# Designing an antibody Fv against a sulfur carrier protein

The target is the molybdopterin synthase sulfur carrier subunit from Tissierellia.

Target sequence: MKVEVRYFATLRSKGIKKETIELPNEMQVSELLEKLNIKDEDVAILLVNGIITTSDTIIQDKDTISLFPPVGGG

Starting Fv, numbered sequentially along each chain: VH: EVKLVESEGGLVQPGSSMKFSCTASGFTFSDSNMAWVRQVPGKGLEWVANILTVLNLIDYLDSLKSRFIISRDNAKNILYLQMSSLKSEDTATYYCARLHGYDSLDYWGQGTTLTVSS VL: DIVMTQSQKFMSTSVGDRVSVTCKASQNRSKYLAWYQQKPGQSPKALIYSISNRFSGVPDRFTGSGSGTDFTLTINNVQSEDLAYFCQQSSYARLTFGGGTKLEIK

A model of the two together, with the target as the first chain:
Amino acid sequence: MKVEVRYFATLRSKGIKKETIELPNEMQVSELLEKLNIKDEDVAILLVNGIITTSDTIIQDKDTISLFPPVGGG
Amino acid sequence: EVKLVESEGGLVQPGSSMKFSCTASGFTFSDSNMAWVRQVPGKGLEWVANILTVLNLIDYLDSLKSRFIISRDNAKNILYLQMSSLKSEDTATYYCARLHGYDSLDYWGQGTTLTVSS
Amino acid sequence: DIVMTQSQKFMSTSVGDRVSVTCKASQNRSKYLAWYQQKPGQSPKALIYSISNRFSGVPDRFTGSGSGTDFTLTINNVQSEDLAYFCQQSSYARLTFGGGTKLEIK
């Protein structure tokens, strides 16, 4: 299955704003973050298809996943 | 000086609706993330809802999302909480609060008490 | 969802003492931990964010520490007023509070 991951602010590693990722099967967002080497604590807001959610959400084929880091709280 | 002032509370019957407002001053309200938190008598604090400036995102405590609506009027510097189908377990002091980032609450209103009783 | 546990609801202490208030989270979201103080009849006041950072105007006798799922608010030179202390953590912008710890000053 294929998903699009969108990165915001300090999560834009090496200047990447978005990428398409091929996954072997459905998984939780937490498992995707592990594969991307993104610490759970570095994500303050998670969207799946524009809807705010938590990292236990199951990813479906063609989902768009948006990741926002902490702000102001530093 | 940051100031948050909630509207007057009240005594209502179960099944009723109630709307609280919170008037903000001393900061740029339209740039700020805001929340409602409630404190049940004799118990701790319970987060109710956030309204975030990023993409105008709104989230609720799951048990409340079918009955509570958070909104804001940036022209008037007012945060709202519309509560419907009220139950006795909604009896609490309700606080308007400003989020620090997305994660903590740096300023709190004085609170307003809702009593839901027959 | 995160469950925040403050196992001691009441603690007896004396003015001038050092007291540690503990908080345990059900999940490791450590950088999102905050502490609040509440006086009787008043709204909470912010003390600490991100485990150990004091909000502006908070005296340095308040110190936050911890990692993983175990967190401590250390209060040096305890003052004469009884106060309640609450921990809080966020997970994906959802906030969860501990049940609170009340200090009783003797």

All structures and changes in binding described here are computed predictions, unconfirmed by experiment.

## The VL loops

Q: Would VH Asp59Tyr/VL Arg29Tyr/VL Ala93Met make the binder better?

A: Probably not; it looks far worse. Originally, VH Asp59 rests against target Ile52, VL Arg29 grazes target Asp40, and VL Ala93 shares a backbone hydrogen bond with target Ala44. The variant cannot be placed reliably, so contacts cannot assign blame. The starting design remains the template, the running best on which each step builds.

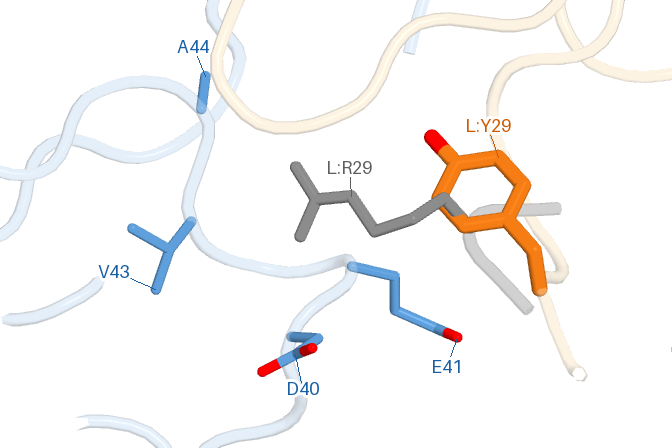
VL Arg29Tyr, old side chain gray and new orange, with target Asp40, Glu41, Val43 and Ala44 in blue. Throughout, dashed lines are the polar contacts of just the one model drawn; the text counts only contacts that most of the models share.

Q: Does VL Ser91Arg sacrifice predicted binding strength?

A: No, predicted strength improves. Serine has no lasting contact, whereas arginine forms salt bridges with target Asp40 and Asp56 and a hydrogen bond to Ser55. A long, positive side chain apparently suits this acidic patch. The replacement enters the template.

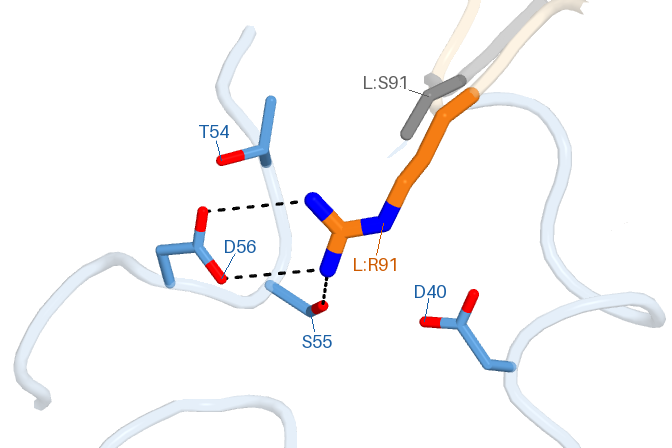
VL Ser91Arg with target Asp40, Thr54, Ser55 and Asp56.

Q: For VL Tyr92Ser, which way, if any, does predicted binding move?

A: Downward: modelled binding deteriorates. Tyrosine hydrogen-bonds to target Asp40 and nestles among Asp40, Val43, Leu46, Thr54 and Ser55. Serine instead bonds to the target backbone at Leu46 and Thr53, and VL Arg91 loses its bridge to target Asp40. The new bonds seem too little compensation, and tyrosine stays.

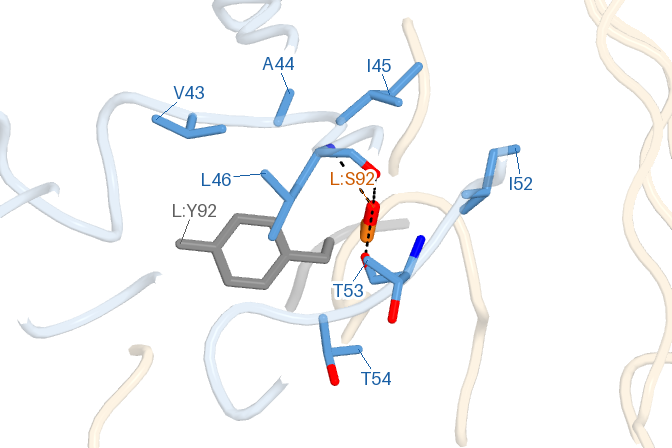
VL Tyr92Ser with target Val43, Leu46, Thr53 and Thr54.

Q: Would VL Tyr92Thr make the binder better?

A: Probably not; it looks far worse. Threonine makes the same backbone bonds as serine and also leans on target Ile52, Thr53 and Thr54. Again, both this position and VL Arg91 lose their bonds to target Asp40. The contacts leave unclear why the drop exceeds serine's. The template stands.

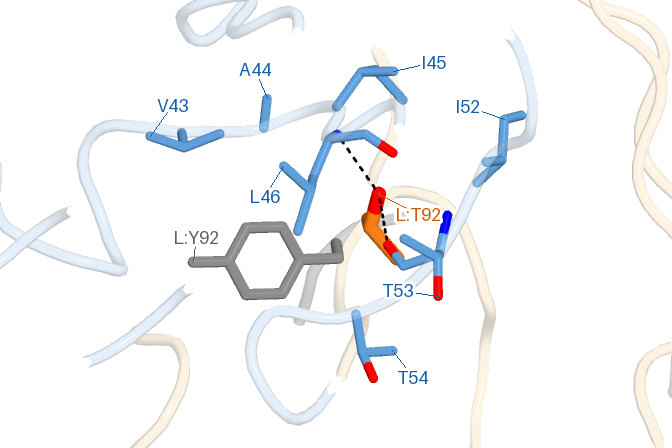
VL Tyr92Thr with target Leu46, Ile52, Thr53 and Thr54.

Q: Does VL Tyr32Thr sacrifice predicted binding strength?

A: No, predicted strength is roughly preserved. Tyrosine bonds to the backbone of target Glu41 and lies against Glu41 and Pro70, while threonine makes no stable contact. VL Arg29 also loses its bonds to the target backbone, and VL Arg91 its bridge to target Asp56. These interactions appear dispensable here, but without a gain the template is kept.

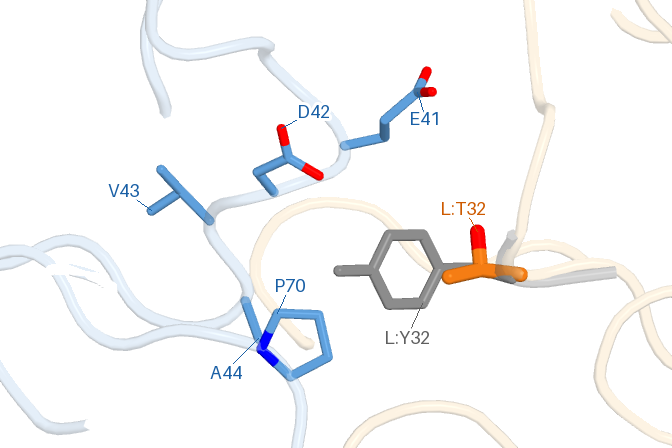
VL Tyr32Thr with target Glu41, Asp42 and Pro70.

## CDR-H2 and the hydrophobic strands

Q: For VH Val54Leu, which way, if any, does predicted binding move?

A: Upward: modelled binding improves. Valine meets only target Phe68, while leucine reaches Ile45 as well. The extra carbon probably lets it bury more of this nonpolar surface. Leucine joins the template.

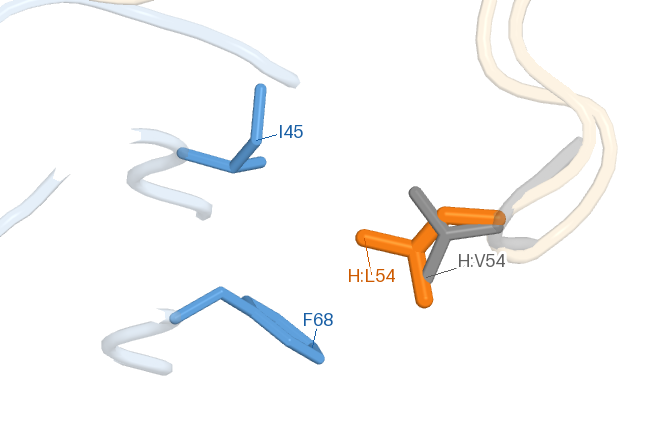
VH Val54Leu with target Ile45 and Phe68.

## Around target Asp40 and Ala44

Q: Would VL Ala93Val make the binder better?

A: Probably not; it looks unchanged. Alanine and valine alike only skim target Ala44 and Ile45, so the added bulk seems to bury little. Alanine stays.

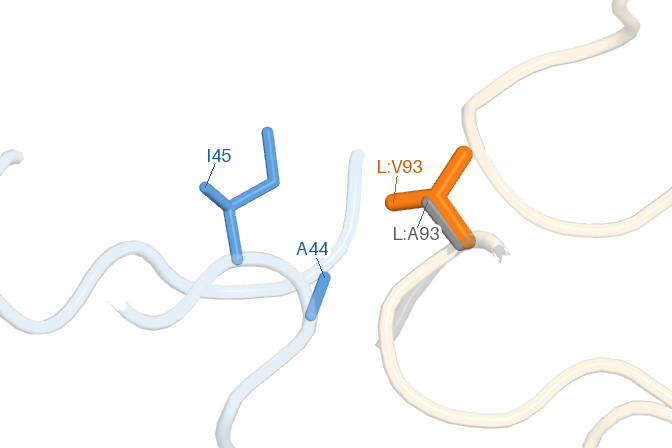
VL Ala93Val with target Ala44 and Ile45.

Q: Does VL Tyr92Gln sacrifice predicted binding strength?

A: No, predicted strength is about the same. Glutamine gives up much of the ring's packing, but still touches target Thr54, hydrogen-bonds to Ser55, and bonds to the backbone of Asp40, Val43 and Ser55. Unlike serine and threonine, it reaches target Asp40 and leaves the VL Arg91 bridges intact, which may explain the tolerance. The template keeps tyrosine.

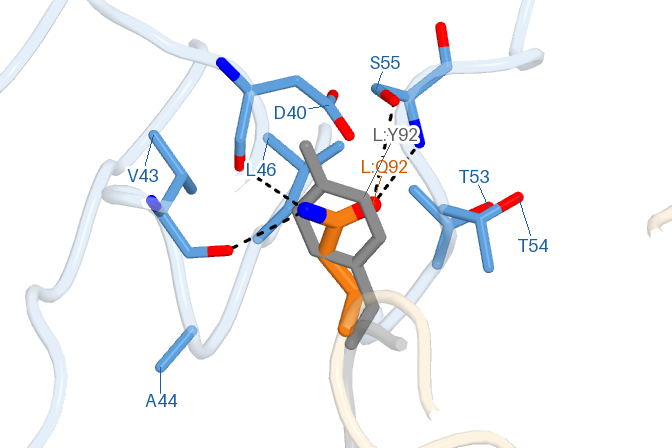
VL Tyr92Gln with target Asp40, Val43, Thr54 and Ser55.

Q: For VL Arg29Tyr, which way, if any, does predicted binding move?

A: No directional change is predicted. In the current template, arginine forms a salt bridge with target Asp40 and bonds to the backbone of Asp40 and Val43. Tyrosine instead lies against target Asp40 and Glu41, while VH Leu52 gains contact with target Ile45. The trade looks even, and arginine stays.

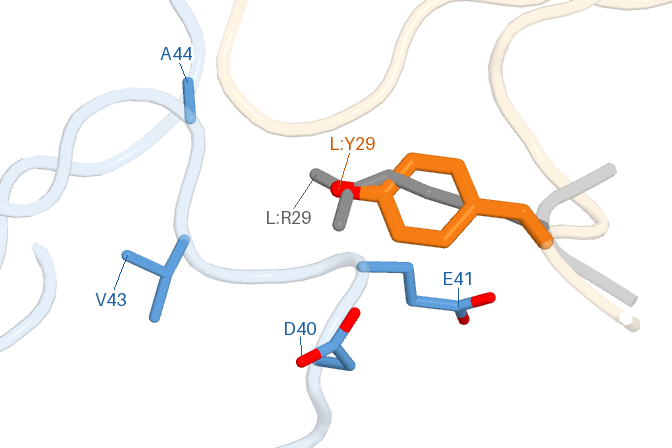
VL Arg29Tyr with target Asp40, Glu41 and Val43.

## CDR-H3 and the neighbouring VL loops

Q: Would VH Asp103His/VL Tyr32Phe/VL Ser90Ala make the binder better?

A: Probably, yes. VH His103 settles against target Pro70, where aspartate had no stable contact. VL Phe32 keeps target Pro70 but releases Glu41, and VL position 90 has no steady partner before or after. Added packing and one less negative charge facing an acidic target may help, though no replacement can be credited individually. All three enter the template.

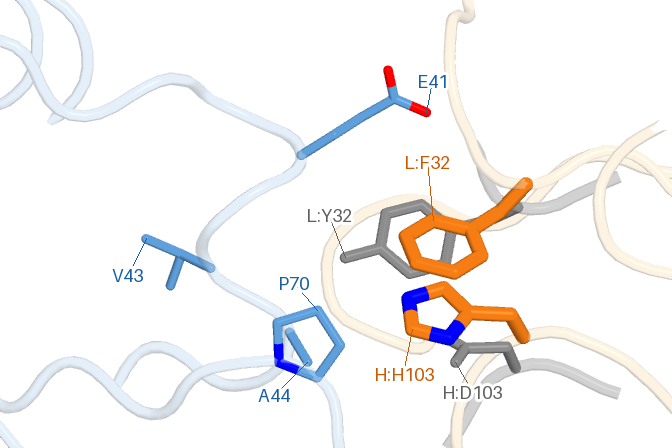
VL Tyr32Phe and VH Asp103His with target Glu41, Ala44 and Pro70.

Q: Does VL Arg91Asn sacrifice predicted binding strength?

A: Yes, much predicted strength is sacrificed. Arginine's links to target Asp40, Asp56 and Ser55 give way to simple contact with Thr54, and VL Asp1 ends up near the like charge of target Asp56. Asparagine is short and neutral, like the original serine, reinforcing the inference that this site needs reach and positive charge. Arginine stays.

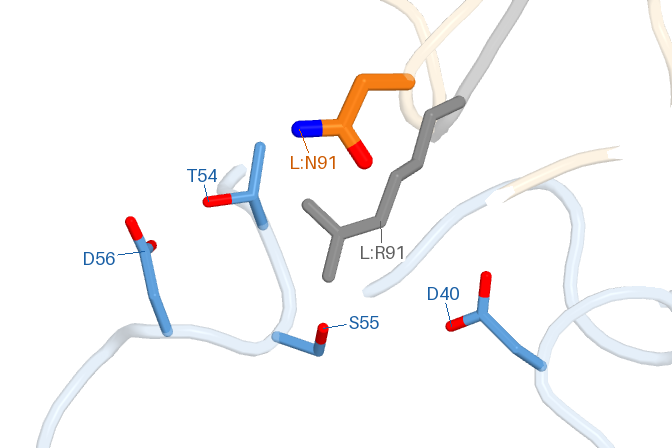
VL Arg91Asn with target Asp40, Thr54, Ser55 and Asp56.

Q: For VH Gly101Tyr/VL Phe32Tyr/VL Arg94Phe, which way, if any, does predicted binding move?

A: Downward: modelled binding deteriorates sharply. VH Tyr101 presses on target Val71 and Gly72, which glycine only brushes, and VL Tyr32 regains target Glu41. However, VL Phe94 nearly loses arginine's contact with target Thr54, VH His103 leaves target Pro70, and VL Tyr92 loses its bond to target Ser55. Earlier templates carry VL Tyr32, so the other replacements are likelier causes, though neither is isolated. The template stands.

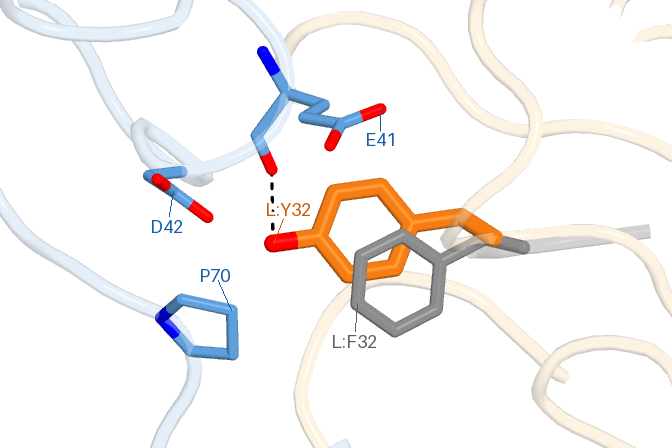
VL Phe32Tyr with target Glu41, Asp42 and Pro70.

## Across the VH and VL surfaces

Q: Would VH Leu55Trp/VL Ser30Arg/VL Ala93Tyr make the binder better?

A: Probably not; it looks far worse. VH Trp55 firms up slight contacts with target Leu47 and Phe68. VL Arg30 stays beside target Glu41 and adds a bridge to Asp42, while VL Tyr93 gains a backbone bond to target Ala44 and touches Ile52. Yet VH Leu54 loses target Ile45, VL Arg91 its bridge to target Asp56, and VL Tyr92 its bond to target Asp40. The combined bulk may displace better contacts, and nothing is carried forward.

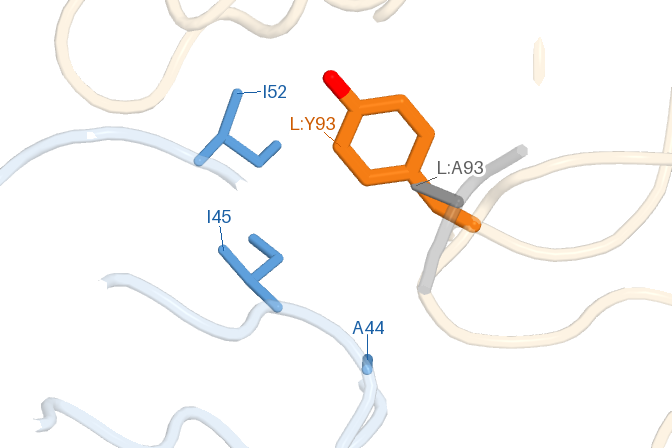
VL Ala93Tyr with target Ala44, Ile45 and Ile52.

Q: Does VL Tyr92Arg sacrifice predicted binding strength?

A: Yes, the predicted loss is large. Arginine bridges to target Asp40 and makes hydrogen bonds resembling glutamine's, but lacks tyrosine's packing against Leu46 and Thr54. Nearby, VL Lys31, VL Arg91 and VL Arg94 lose target Asp42, Asp56 and Thr54, respectively. Another positive charge may unsettle these basic neighbours. Tyrosine stays.

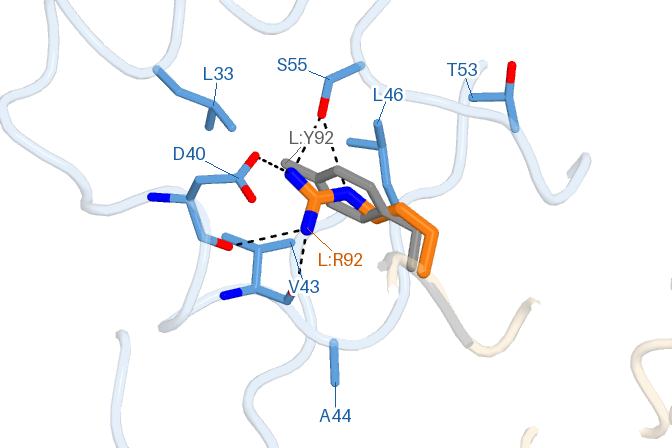
VL Tyr92Arg with target Asp40, Val43, Leu46 and Ser55.

Q: For VH Leu54Lys/VL Arg29Lys/VL Tyr49Arg, which way, if any, does predicted binding move?

A: Downward: modelled binding falls steeply. VH Lys54 abandons target Ile45 and Phe68, and VL Lys29 lacks arginine's bridge to target Asp40. VL Arg49, in the framework, newly bonds to the backbone of target Gly73. Placing a charge at the hydrophobic patch is a plausible cause, though this step cannot separate the effects. The template is kept.

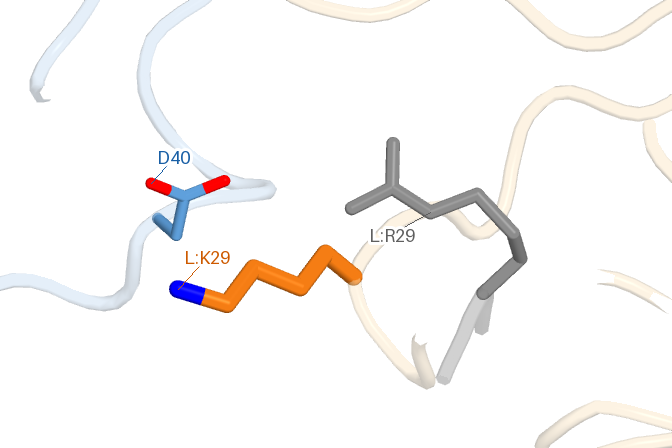
VL Arg29Lys with target Asp40, the old binder superimposed on the new pose.

Q: Would VH Asp59Ile/VH Gly101Asn/VH His103Leu make the binder better?

A: Probably not; it looks worse. VH Ile59 and VH Leu103 retain their predecessors' contacts with target Ile52 and Pro70, and VH Asn101, like glycine, hardly meets the target. These similar contacts explain little. The cost may be indirect, since VL Tyr92 loses its bond to target Ser55 and VL Arg94 leaves target Thr54. The template stands.

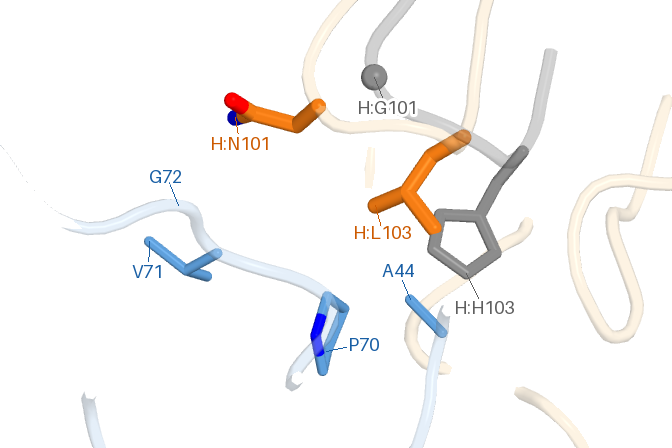
VH Gly101Asn and VH His103Leu with target Pro70, Val71 and Gly72.

Q: Does VH Tyr102Leu/VH His103Phe/VL Tyr92Lys sacrifice predicted binding strength?

A: Yes, predicted strength drops greatly. VH Tyr102 covers target Ala44, Ile45 and Val71, whereas leucine keeps only Ile45. VH Phe103 holds target Pro70 and adds Ala44. VL Lys92 bridges to target Asp40 but loses Thr54 and Ser55, and VL Arg91 lets go of target Ser55 and Asp56. This echoes VL Tyr92Arg, although the VH replacements may share the blame. None is adopted.

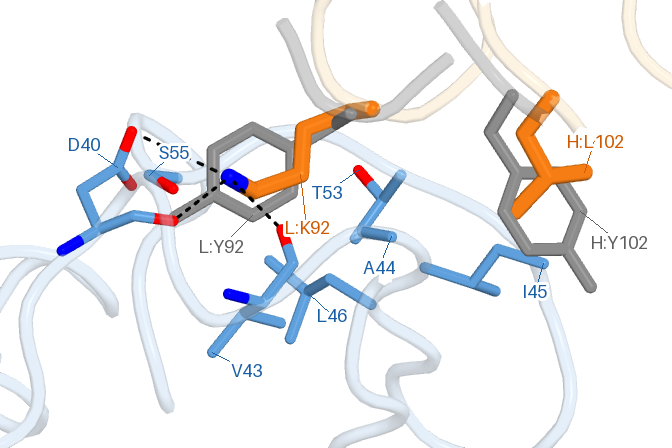
VL Tyr92Lys and VH Tyr102Leu with target Asp40, Ala44, Ile45 and Leu46.

## The whole interface

The best design carries VH Val54Leu/Asp103His and VL Tyr32Phe/Ser90Ala/Ser91Arg. It is predicted to bind far better than the start, with a confidently modelled interface.

Final sequence: VH: EVKLVESEGGLVQPGSSMKFSCTASGFTFSDSNMAWVRQVPGKGLEWVANILTLLNLIDYLDSLKSRFIISRDNAKNILYLQMSSLKSEDTATYYCARLHGYHSLDYWGQGTTLTVSS VL: DIVMTQSQKFMSTSVGDRVSVTCKASQNRSKFLAWYQQKPGQSPKALIYSISNRFSGVPDRFTGSGSGTDFTLTINNVQSEDLAYFCQQARYARLTFGGGTKLEIK

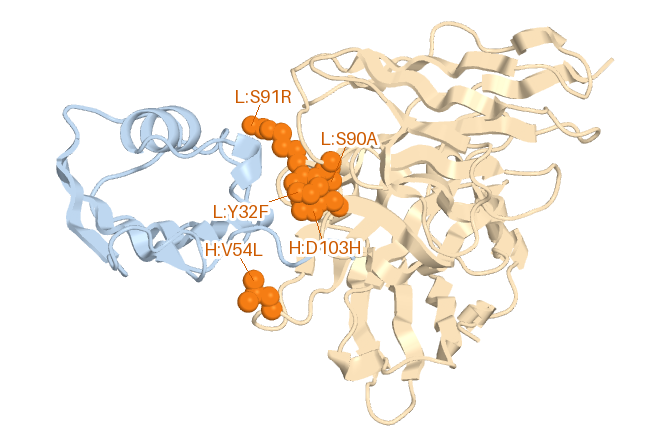
The final complex, target pale blue and binder pale orange, with side chains that differ from the start as orange spheres.

The predictions favor a long, positive side chain at VL 91, spanning target Asp40 and Asp56. Beside it, VL 92 does best with a neutral residue that reaches target Asp40 and Ser55: tyrosine, or about equally glutamine. VL Arg29, Ser30 and Lys31 line the target's acidic Asp40 to Asp42 stretch, although VL 29 and VL 32 tolerate change.

On the nonpolar surface, the predictions favor leucine at VH 54 against target Ile45 and Phe68. The rings of VH Tyr102 and VH His103 cover target Ala44, Ile45, Val71 and Pro70, though support for them comes only from combined replacements.

The models disfavor short polar residues at VL 91 or VL 92, positive charge at VL 92 and, less certainly, charge at VH 54 or several bulky additions at once. New contacts seem to help most when the central ones stay in place.